Shaping a minibinder for a bacterial 8-oxo-dGTP diphosphatase

The surface this binder covers on 8-oxo-dGTP diphosphatase, an enzyme from Bacillota, runs from a patch of beta strands, past the N-terminus and a loop, to a helix near the C-terminus. It mixes hydrophobic side chains with charged ones, many of them lysines. The 66-residue minibinder meets it mainly with helices 1 and 3.

Target sequence: MLKYTLCFIKCGEKILLLNRERPGWMGSWNGVGGLIEEKEKPIESAIREIWEETAISVDELDFKGVVTWKNEKGLIEGMYVFIVEVAETYIFNSPIKTEEGILDWKEMNWIFNSKNTGIVSNIPKFLSHMLESNELYEYNCIYEGCILKDISINRIRDDFINKVKEIKNKCG

Starting binder: GIRMTKFERSVLEELVGEEELEELMEEHREELIANGEVDEDDEDNMLTDDQMNRFLDKIEEYLENQ

Predicted complex (target, then binder):
Amino acid sequence: MLKYTLCFIKCGEKILLLNRERPGWMGSWNGVGGLIEEKEKPIESAIREIWEETAISVDELDFKGVVTWKNEKGLIEGMYVFIVEVAETYIFNSPIKTEEGILDWKEMNWIFNSKNTGIVSNIPKFLSHMLESNELYEYNCIYEGCILKDISINRIRDDFINKVKEIKNKCG
Amino acid sequence: GIRMTKFERSVLEELVGEEELEELMEEHREELIANGEVDEDDEDNMLTDDQMNRFLDKIEEYLENQ
Repeated sequence: MLKYTLCFIKCGEKILLLNRERPGWMGSWNGVGGLIEEKEKPIESAIREIWEETAISVDELDFKGVVTWKNEKGLIEGMYVFIVEVAETYIFNSPIKTEEGILDWKEMNWIFNSKNTGIVSNIPKFLSHMLESNELYEYNCIYEGCILKDISINRIRDDFINKVKEIKNKCG
Repeated sequence: GIRMTKFERSVLEELVGEEELEELMEEHREELIANGEVDEDDEDNMLTDDQMNRFLDKIEEYLENQ
């Protein structure tokens, strides 16, 4: 199982991003999310993290694919990516400081600007493909050190996830 | 060998275990070769949707017999 969730809270042409005030995580804008807790399903983790980090309460999310990479030990790690569209009533004046860091509603034009160095480097690359597609993909990010060198995009079979669920329910 | 995405592999490893998955993948590869679906000498055989579905049937049967 992949260890993390990443959530994009979208309202029209804006996405709510978080710049976390944690060593090793500071300095780049990212989606909300985090580590999946023991016995927690990815969607449950995503809903919990959205509430904890933003105080936004959602009960449904769209699973949009996965992002994977090799960690320092050469093992596969990754995150389940979710998107939720929210009503204009969730727009608040930002930036705003929270316990986790700074929340800000960022424009799509800012996110996808090729000169943007303030956002986590893989986000503009996988998110543009993800938003334009009706299918699910694995976005395998290939790094040299901290520098993103390539993304391998591989389709996730629609029936694979459902069939694995059926096997787990039947044999569980 | 036969190939799948890293995500798919990680899901199946959790389901049956790494060693068991390798054994099941090799068995499936041998069946695909025997059926003429995969060339014995080809090292890069991404499973088709149908080949993956049949592989999942094999995994289900394995788990039912545990």

All structures and binding outcomes here are computer predictions, with nothing measured at the bench. Each variant is compared with the parent sequence, meaning the best design so far, and every swap is in the binder.

Q: Helix 3's Asp49 forms salt bridges with the target's Arg155 and Arg157, and Glu64 forms one with its Lys170. What happens with Asp49 to Ser and Glu64 to Asn?

A: Predicted binding is about the same, so the parent stays. Ser49 hydrogen-bonds to the target's Arg157, while Asn64 only grazes its Cys171. The lost salt bridges seem dispensable, perhaps because water competes for exposed charges.

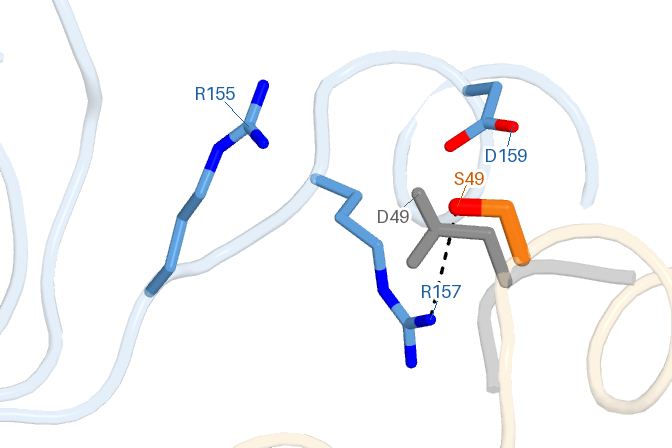
Asp49 to Ser near the target's Arg155, Arg157 and Asp159, with the old side chain gray, the new one orange and target residues blue. Only one of the repeated predictions is pictured each time, with dashes for its possible hydrogen bonds; the text follows the consensus of the predictions, so the two can differ.

Q: Lys6 in helix 1 lies against the target's Ile76 and Glu138, and Asp57 in helix 3 pairs with its Lys163. How about Lys6 to Arg and Asp57 to Tyr?

A: The pair is predicted to diminish binding. Arg6 gains a hydrogen bond to the target's Asn140, but Tyr57 cannot form the salt bridge, and the binder's Phe7 loses its backbone hydrogen bond to the target's Glu138. Either swap could be responsible.

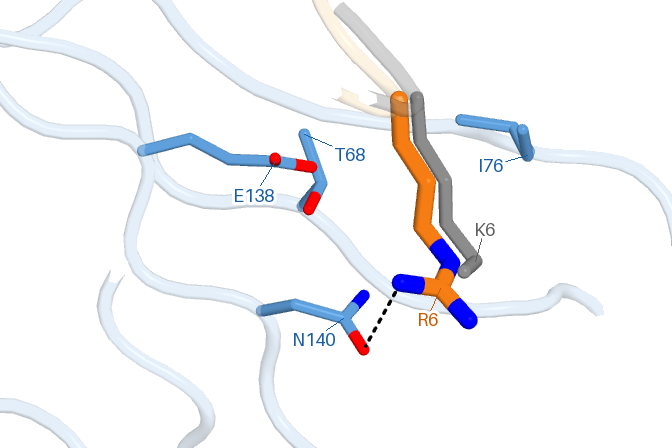
Lys6 to Arg beside the target's Thr68, Ile76, Glu138 and Asn140.

Q: What about Lys6 to Ile, at that same site, with Met46 to Ala, at a strand residue that just brushes the target's Arg157?

A: There is little change in predicted binding, and the parent is kept. Ile6 touches the target's Ile76 and Asn140 and retains the backbone hydrogen bond to Glu138, while Ala46 has no lasting contact. Position 6 apparently needs no positive charge.

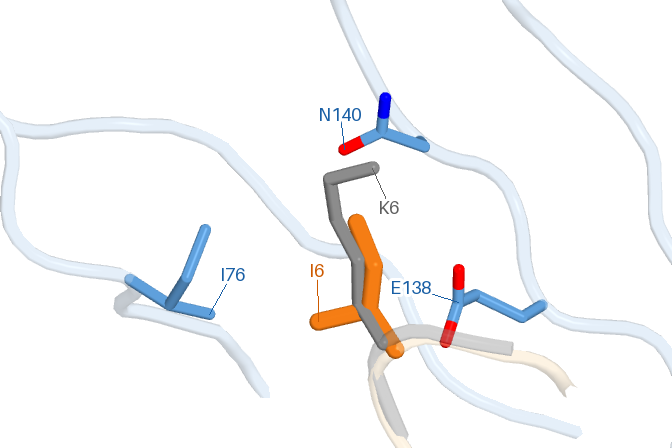
Lys6 to Ile with the target's Ile76, Glu138 and Asn140.

Q: Glu8 in helix 1 pairs with the target's Arg157 and rests on Phe160, while Glu60 in helix 3 meets its Ile167 and pairs with Lys170. What do Glu8 to Tyr and Glu60 to Ile do?

A: This variant is predicted to bind far more weakly. Tyr8 hydrogen-bonds to the backbone of the target's Arg157, and Ile60 sits against its Phe160 and Lys163. Both salt bridges vanish, and removing two acids from a partner of such a basic surface is probably costly.

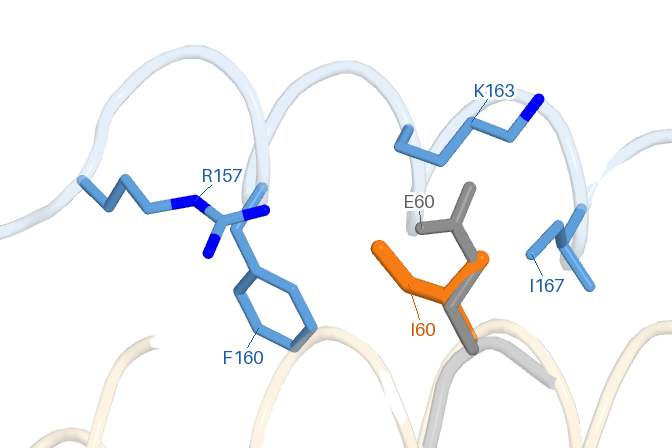
Glu60 to Ile near the target's Arg157, Phe160, Lys163 and Ile167, with the old binder overlaid on the new pose.

Q: Glu60 and Glu64 both pair with the target's Lys170. What follows from Glu60 to Asp and Glu64 to His?

A: Predicted binding holds steady, leaving the parent in place. Asp60 keeps the salt bridge, and His64 lies along the target's Ile167, Lys170 and Cys171. One acid seems enough for this lysine.

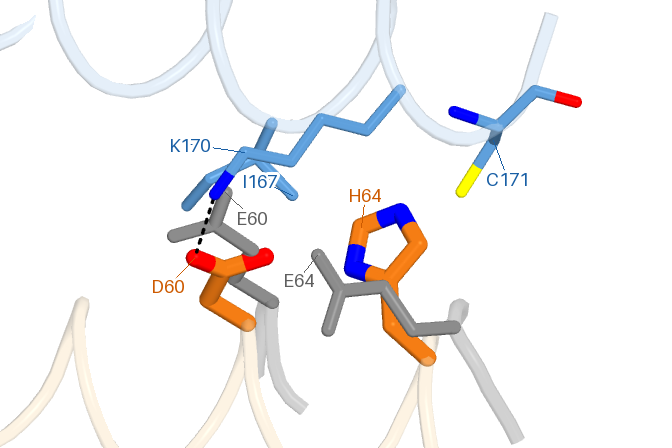
Glu60 to Asp and Glu64 to His facing the target's Ile167, Lys170 and Cys171.

Q: The loop residue Leu47 makes a backbone hydrogen bond to the target's Arg157, and Leu56 in helix 3 nestles against its Phe160 and Lys163. What about Leu47 to Lys and Leu56 to Tyr?

A: Together they are predicted to diminish binding. Lys47 loses contact, and Tyr56 extends to the target's Arg157, which loses its salt bridge with the binder's Glu8. The ring may crowd its neighbours, though a lysine near an arginine could also hurt.

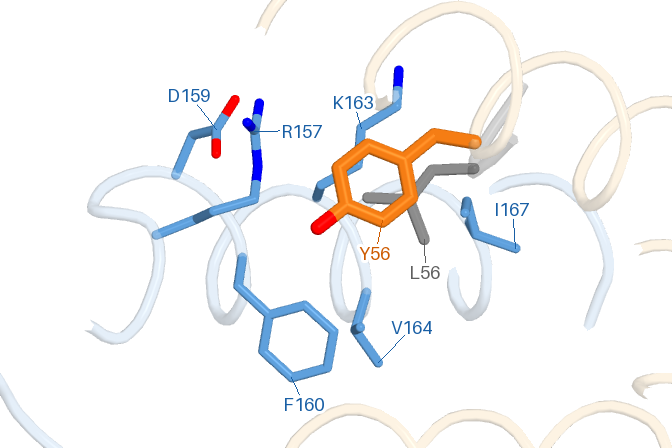
Leu56 to Tyr among the target's Arg157, Asp159, Phe160, Lys163, Val164 and Ile167.

Q: Asp57 and Glu60 pair with the target's Lys163 and Lys170, respectively. How do Asp57 to Ile and Glu60 to Asp fare?

A: Binding is predicted to be essentially unchanged, so the parent remains. Ile57 leaves the interface while Asp60 keeps its salt bridge. The charge at 57 looks optional, so its loss alone probably doesn't explain the earlier Tyr57 result.

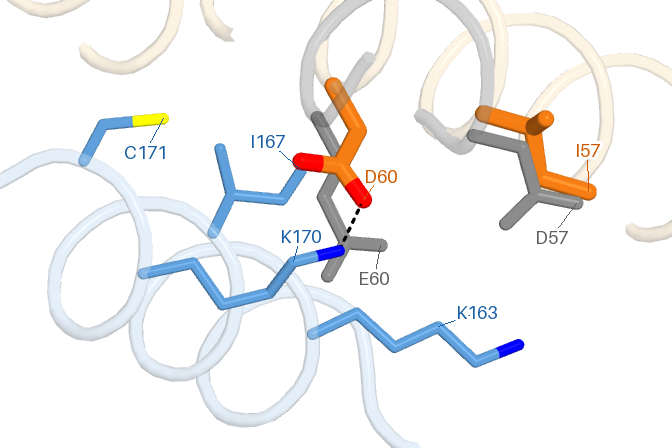
Asp57 to Ile and Glu60 to Asp near the target's Lys163, Ile167, Lys170 and Cys171.

Q: Leu47's backbone meets the target's Arg157, and Glu60 reaches its Ile167 and Lys170. What if Leu47 to Asn accompanies Glu60 to Asp?

A: The model predicts weaker binding. Asp60 holds its contacts, but Asn47 loses the hydrogen bond. Since Asp60 has been tolerated in other pairs, suspicion falls on position 47, where leucine may help shape the loop.

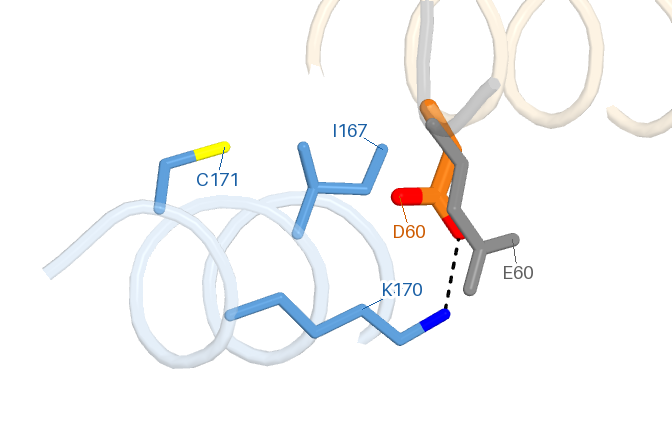
Glu60 to Asp beside the target's Ile167, Lys170 and Cys171.

Q: In helix 1, Lys6 touches the target's Ile76 and Glu138, while Arg9 has no regular partner. What comes of Lys6 to Leu and Arg9 to Gln?

A: These swaps are predicted to boost binding, and the variant becomes the parent sequence. Leu6 spreads across the target's Thr68, Trp69, Lys70, Ile76 and Asn140, and Gln9 also reaches Ile76. Leucine's shape may suit these strands better than isoleucine's, and shedding positive charge near the target's Lys70 may help, but the two swaps cannot be credited separately.

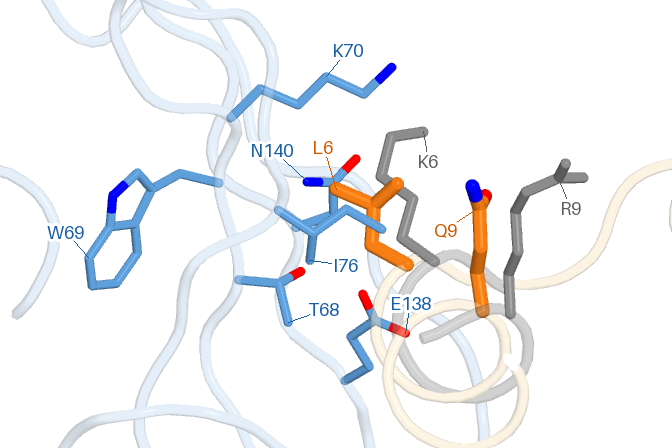
Lys6 to Leu and Arg9 to Gln against the target's Thr68, Trp69, Lys70, Ile76, Glu138 and Asn140.

Q: Leu56 sits against the target's Phe160 and Lys163, and Glu60 against its Ile167 and Lys170. What about Leu56 to Arg with Glu60 to Asp?

A: Predicted binding drops sharply. The binder shifts position, Arg56 lands near the target's positive Arg157, and Asp60 loses contact. Replacing a hydrophobic anchor with a repelling charge is the likely cause.

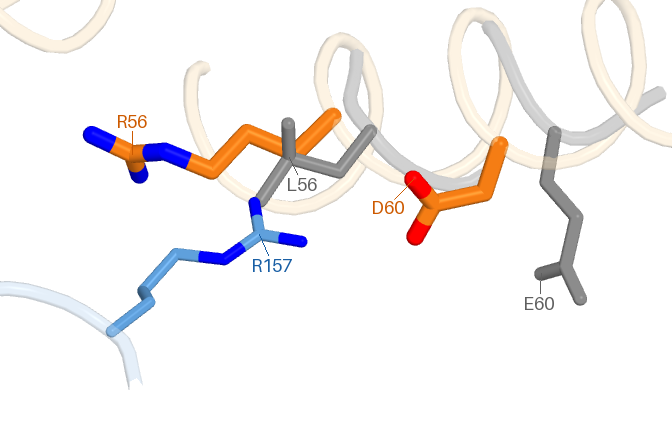
Leu56 to Arg and Glu60 to Asp with the target's Arg157, the old binder overlaid on the new pose.

Q: Thr5, just before helix 1, hydrogen-bonds to the target's Glu138 and touches Asn154, while Leu56 covers its Phe160 and Lys163. How do Thr5 to Ser and Leu56 to Phe compare?

A: The variant is predicted to bind more weakly. Ser5 merely touches the target's Glu138, and although Phe56 reaches its Ile167, the binder's Leu6 loses part of its hold on the strands. As with tyrosine, a ring at 56 may be too bulky, though Ser5 could share the blame.

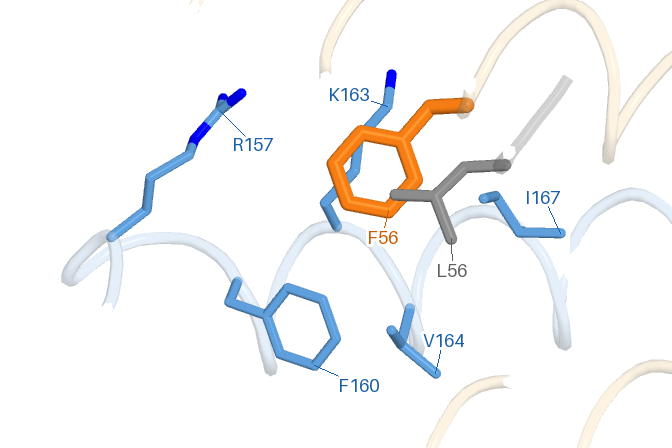
Leu56 to Phe among the target's Arg157, Phe160, Lys163, Val164 and Ile167.

Q: Val11 in helix 1 contacts the target's Phe160 and Val164, and the strand residue Asn45 makes no consistent contact. What do Val11 to Ala and Asn45 to Tyr bring?

A: Tighter binding is predicted, making this the new parent sequence. Ala11 still touches the target's Phe160, which the binder's Phe7 now reaches too. The binder's Leu15 meets the target's Val164, and Glu14 pairs with the target's Lys168. A smaller side chain may let helix 1 settle closer, though Tyr45, still off the interface, could act indirectly.

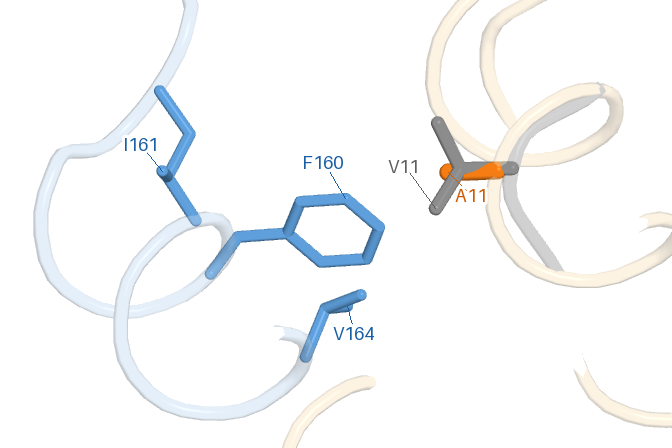
Val11 to Ala facing the target's Phe160, Ile161 and Val164.

Q: Leu6 lies on the target's strands beside Lys70, and Glu14, further along helix 1, touches its Met1 and pairs with Lys168. What happens with Leu6 to Arg and Glu14 to Arg?

A: The swaps are predicted to diminish binding greatly. Arg6 sits near the target's Lys70 and Arg14 near its Lys168. Repulsion at both sites plausibly outweighs Arg6's new hydrogen bond to the target's Asn140.

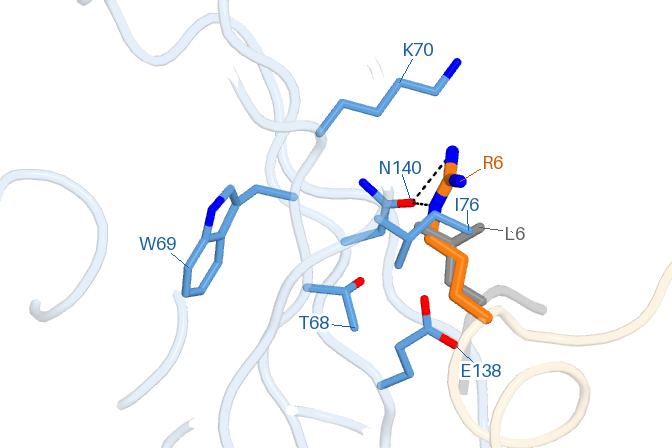
Leu6 to Arg with the target's Thr68, Trp69, Lys70, Ile76, Glu138 and Asn140.

Q: Glu14 meets the target's Met1 and Lys168, while Glu64 now only skims its Lys170 and Cys171. What about Glu14 to Gln and Glu64 to Phe?

A: Much weaker binding is predicted. Gln14 hydrogen-bonds to the backbone of the target's Met1 but loses the salt bridge, and Phe64 hardly reaches the target. Because position 64 has tolerated other swaps, the charge lost at 14 is the likelier cause.

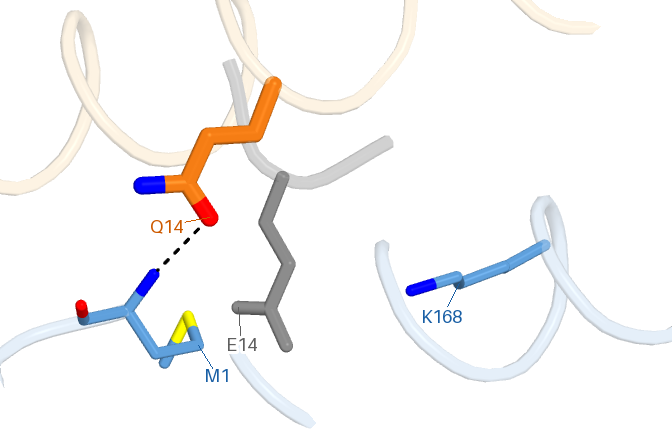
Glu14 to Gln near the target's Met1 and Lys168.

Q: Leu6 covers the target's Thr68, Trp69, Lys70 and Ile76, and Glu8 rests on its Phe160. How do Leu6 to Met and Glu8 to Gly turn out?

A: Predicted binding falls steeply. Met6 keeps most of leucine's contacts, but Gly8 scarcely meets the target's Phe160, and the binder's Glu14 and Leu15 lose their links to the target's Lys168 and Val164. Glycine may loosen helix 1, besides removing an acid.

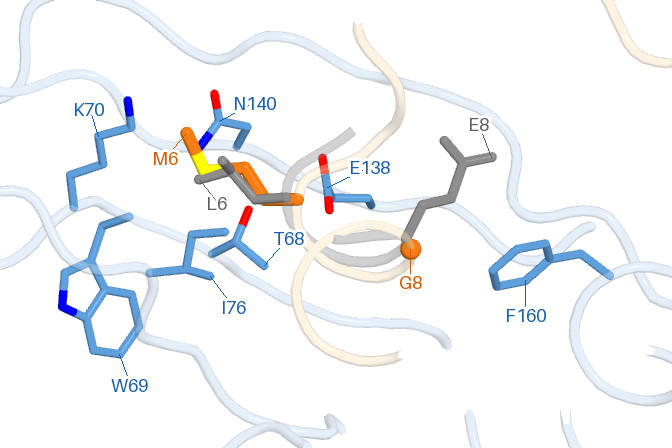
Leu6 to Met and Glu8 to Gly with the target's Thr68, Trp69, Lys70, Ile76, Glu138, Asn140 and Phe160.

Q: Gly1 lies clear of the interface, and Met52 in helix 3 leans on the target's Phe160. What results from Gly1 to Met and Met52 to Tyr?

A: This design is predicted to bind much more weakly. The binder's new Met1 stays clear, while Tyr52 touches the target's Arg157 and Phe160. Across the interface, the binder's Leu6 and Gln9 lose contacts with the strands, suggesting that the rigid ring disturbs how the binder sits.

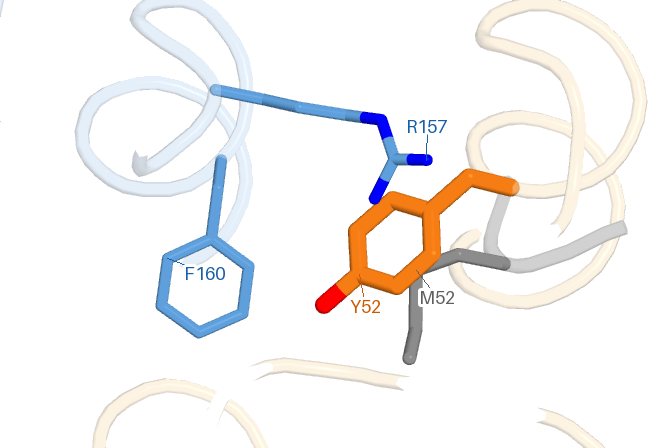
Met52 to Tyr beside the target's Arg157 and Phe160.

Q: Glu13 in helix 1 lightly brushes the target's Ile76, and Glu14 meets its Met1 and Lys168. What about Glu13 to Leu and Glu14 to Asp?

A: Predicted binding hardly moves, and the parent stands. Leu13 has no stable contact, and Asp14 touches the target's Met1 without bridging to Lys168. Set beside Arg14 and Gln14, this suggests that negative charge here matters more than the salt bridge itself.

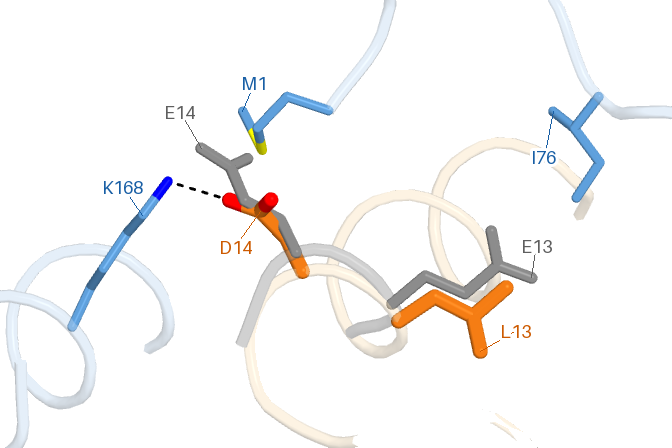
Glu13 to Leu and Glu14 to Asp near the target's Met1, Ile76 and Lys168.

Q: Phe7 in helix 1 fits among the target's Val66, Glu138, Ile156 and Phe160, and Glu8 also touches Phe160. What do Phe7 to Leu and Glu8 to Asn do?

A: A large loss of binding is predicted. Leu7 touches the target's Leu2, Val66 and Ile156 but no longer reaches Phe160, which Asn8 still contacts. Leucine may underfill the pocket, although every variant lacking Glu8 has fared poorly, so either swap could matter.

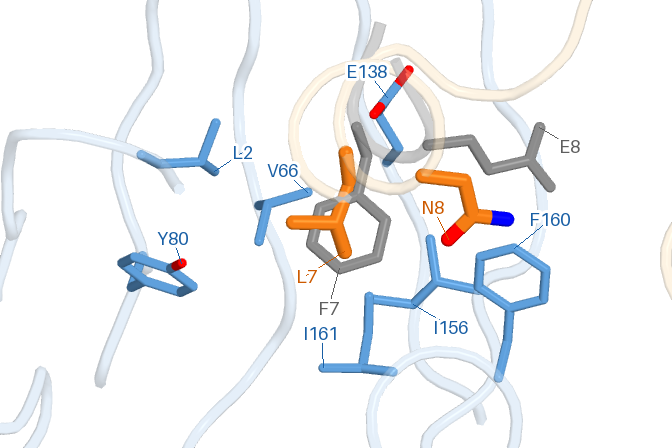
Phe7 to Leu and Glu8 to Asn among the target's Leu2, Val66, Tyr80, Glu138, Ile156, Phe160 and Ile161.

The best design overall carries Lys6 to Leu, Arg9 to Gln, Val11 to Ala and Asn45 to Tyr. It is predicted to bind far more tightly than the starting binder, and its interface is modelled with confidence.

Final binder: GIRMTLFEQSALEELVGEEELEELMEEHREELIANGEVDEDDEDYMLTDDQMNRFLDKIEEYLENQ

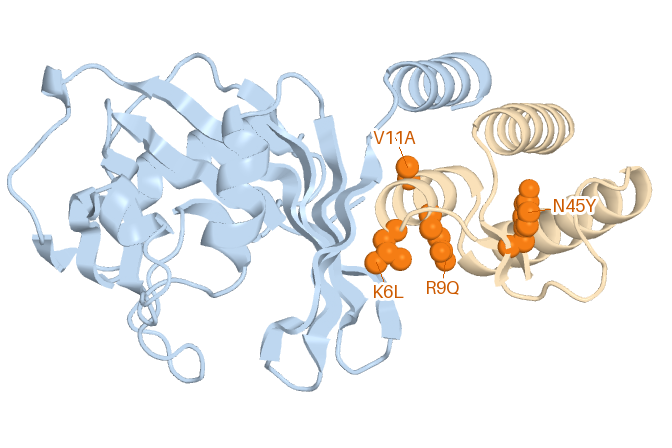
The final complex, with the target pale blue, the binder pale orange and side chains that differ from the start as orange spheres.

So what does this target want? The predictions favor a close hydrophobic fit around its Phe160, supplied by the binder's Phe7, Leu12, Met52 and Leu56, with a small alanine at 11 and Leu15 further along the target's helix. On the target's strands they favor the binder's Leu6 and a neutral Gln9, with the backbone at 6 and 7 hydrogen-bonding to the target's Glu138.

Around that core, the predictions favor acids at binder positions 8, 14 and 60, facing the target's Arg157, Lys168 and Lys170, with aspartate tolerated at 14 and 60. Binder positions 49, 57 and 64 look more forgiving. Since the swaps all come in pairs, each preference is an inference, but the patterns to avoid appear to be arginine at 6, 14 or 56, aromatic rings at 52 or 56, glycine within helix 1, and polar replacements for Leu47.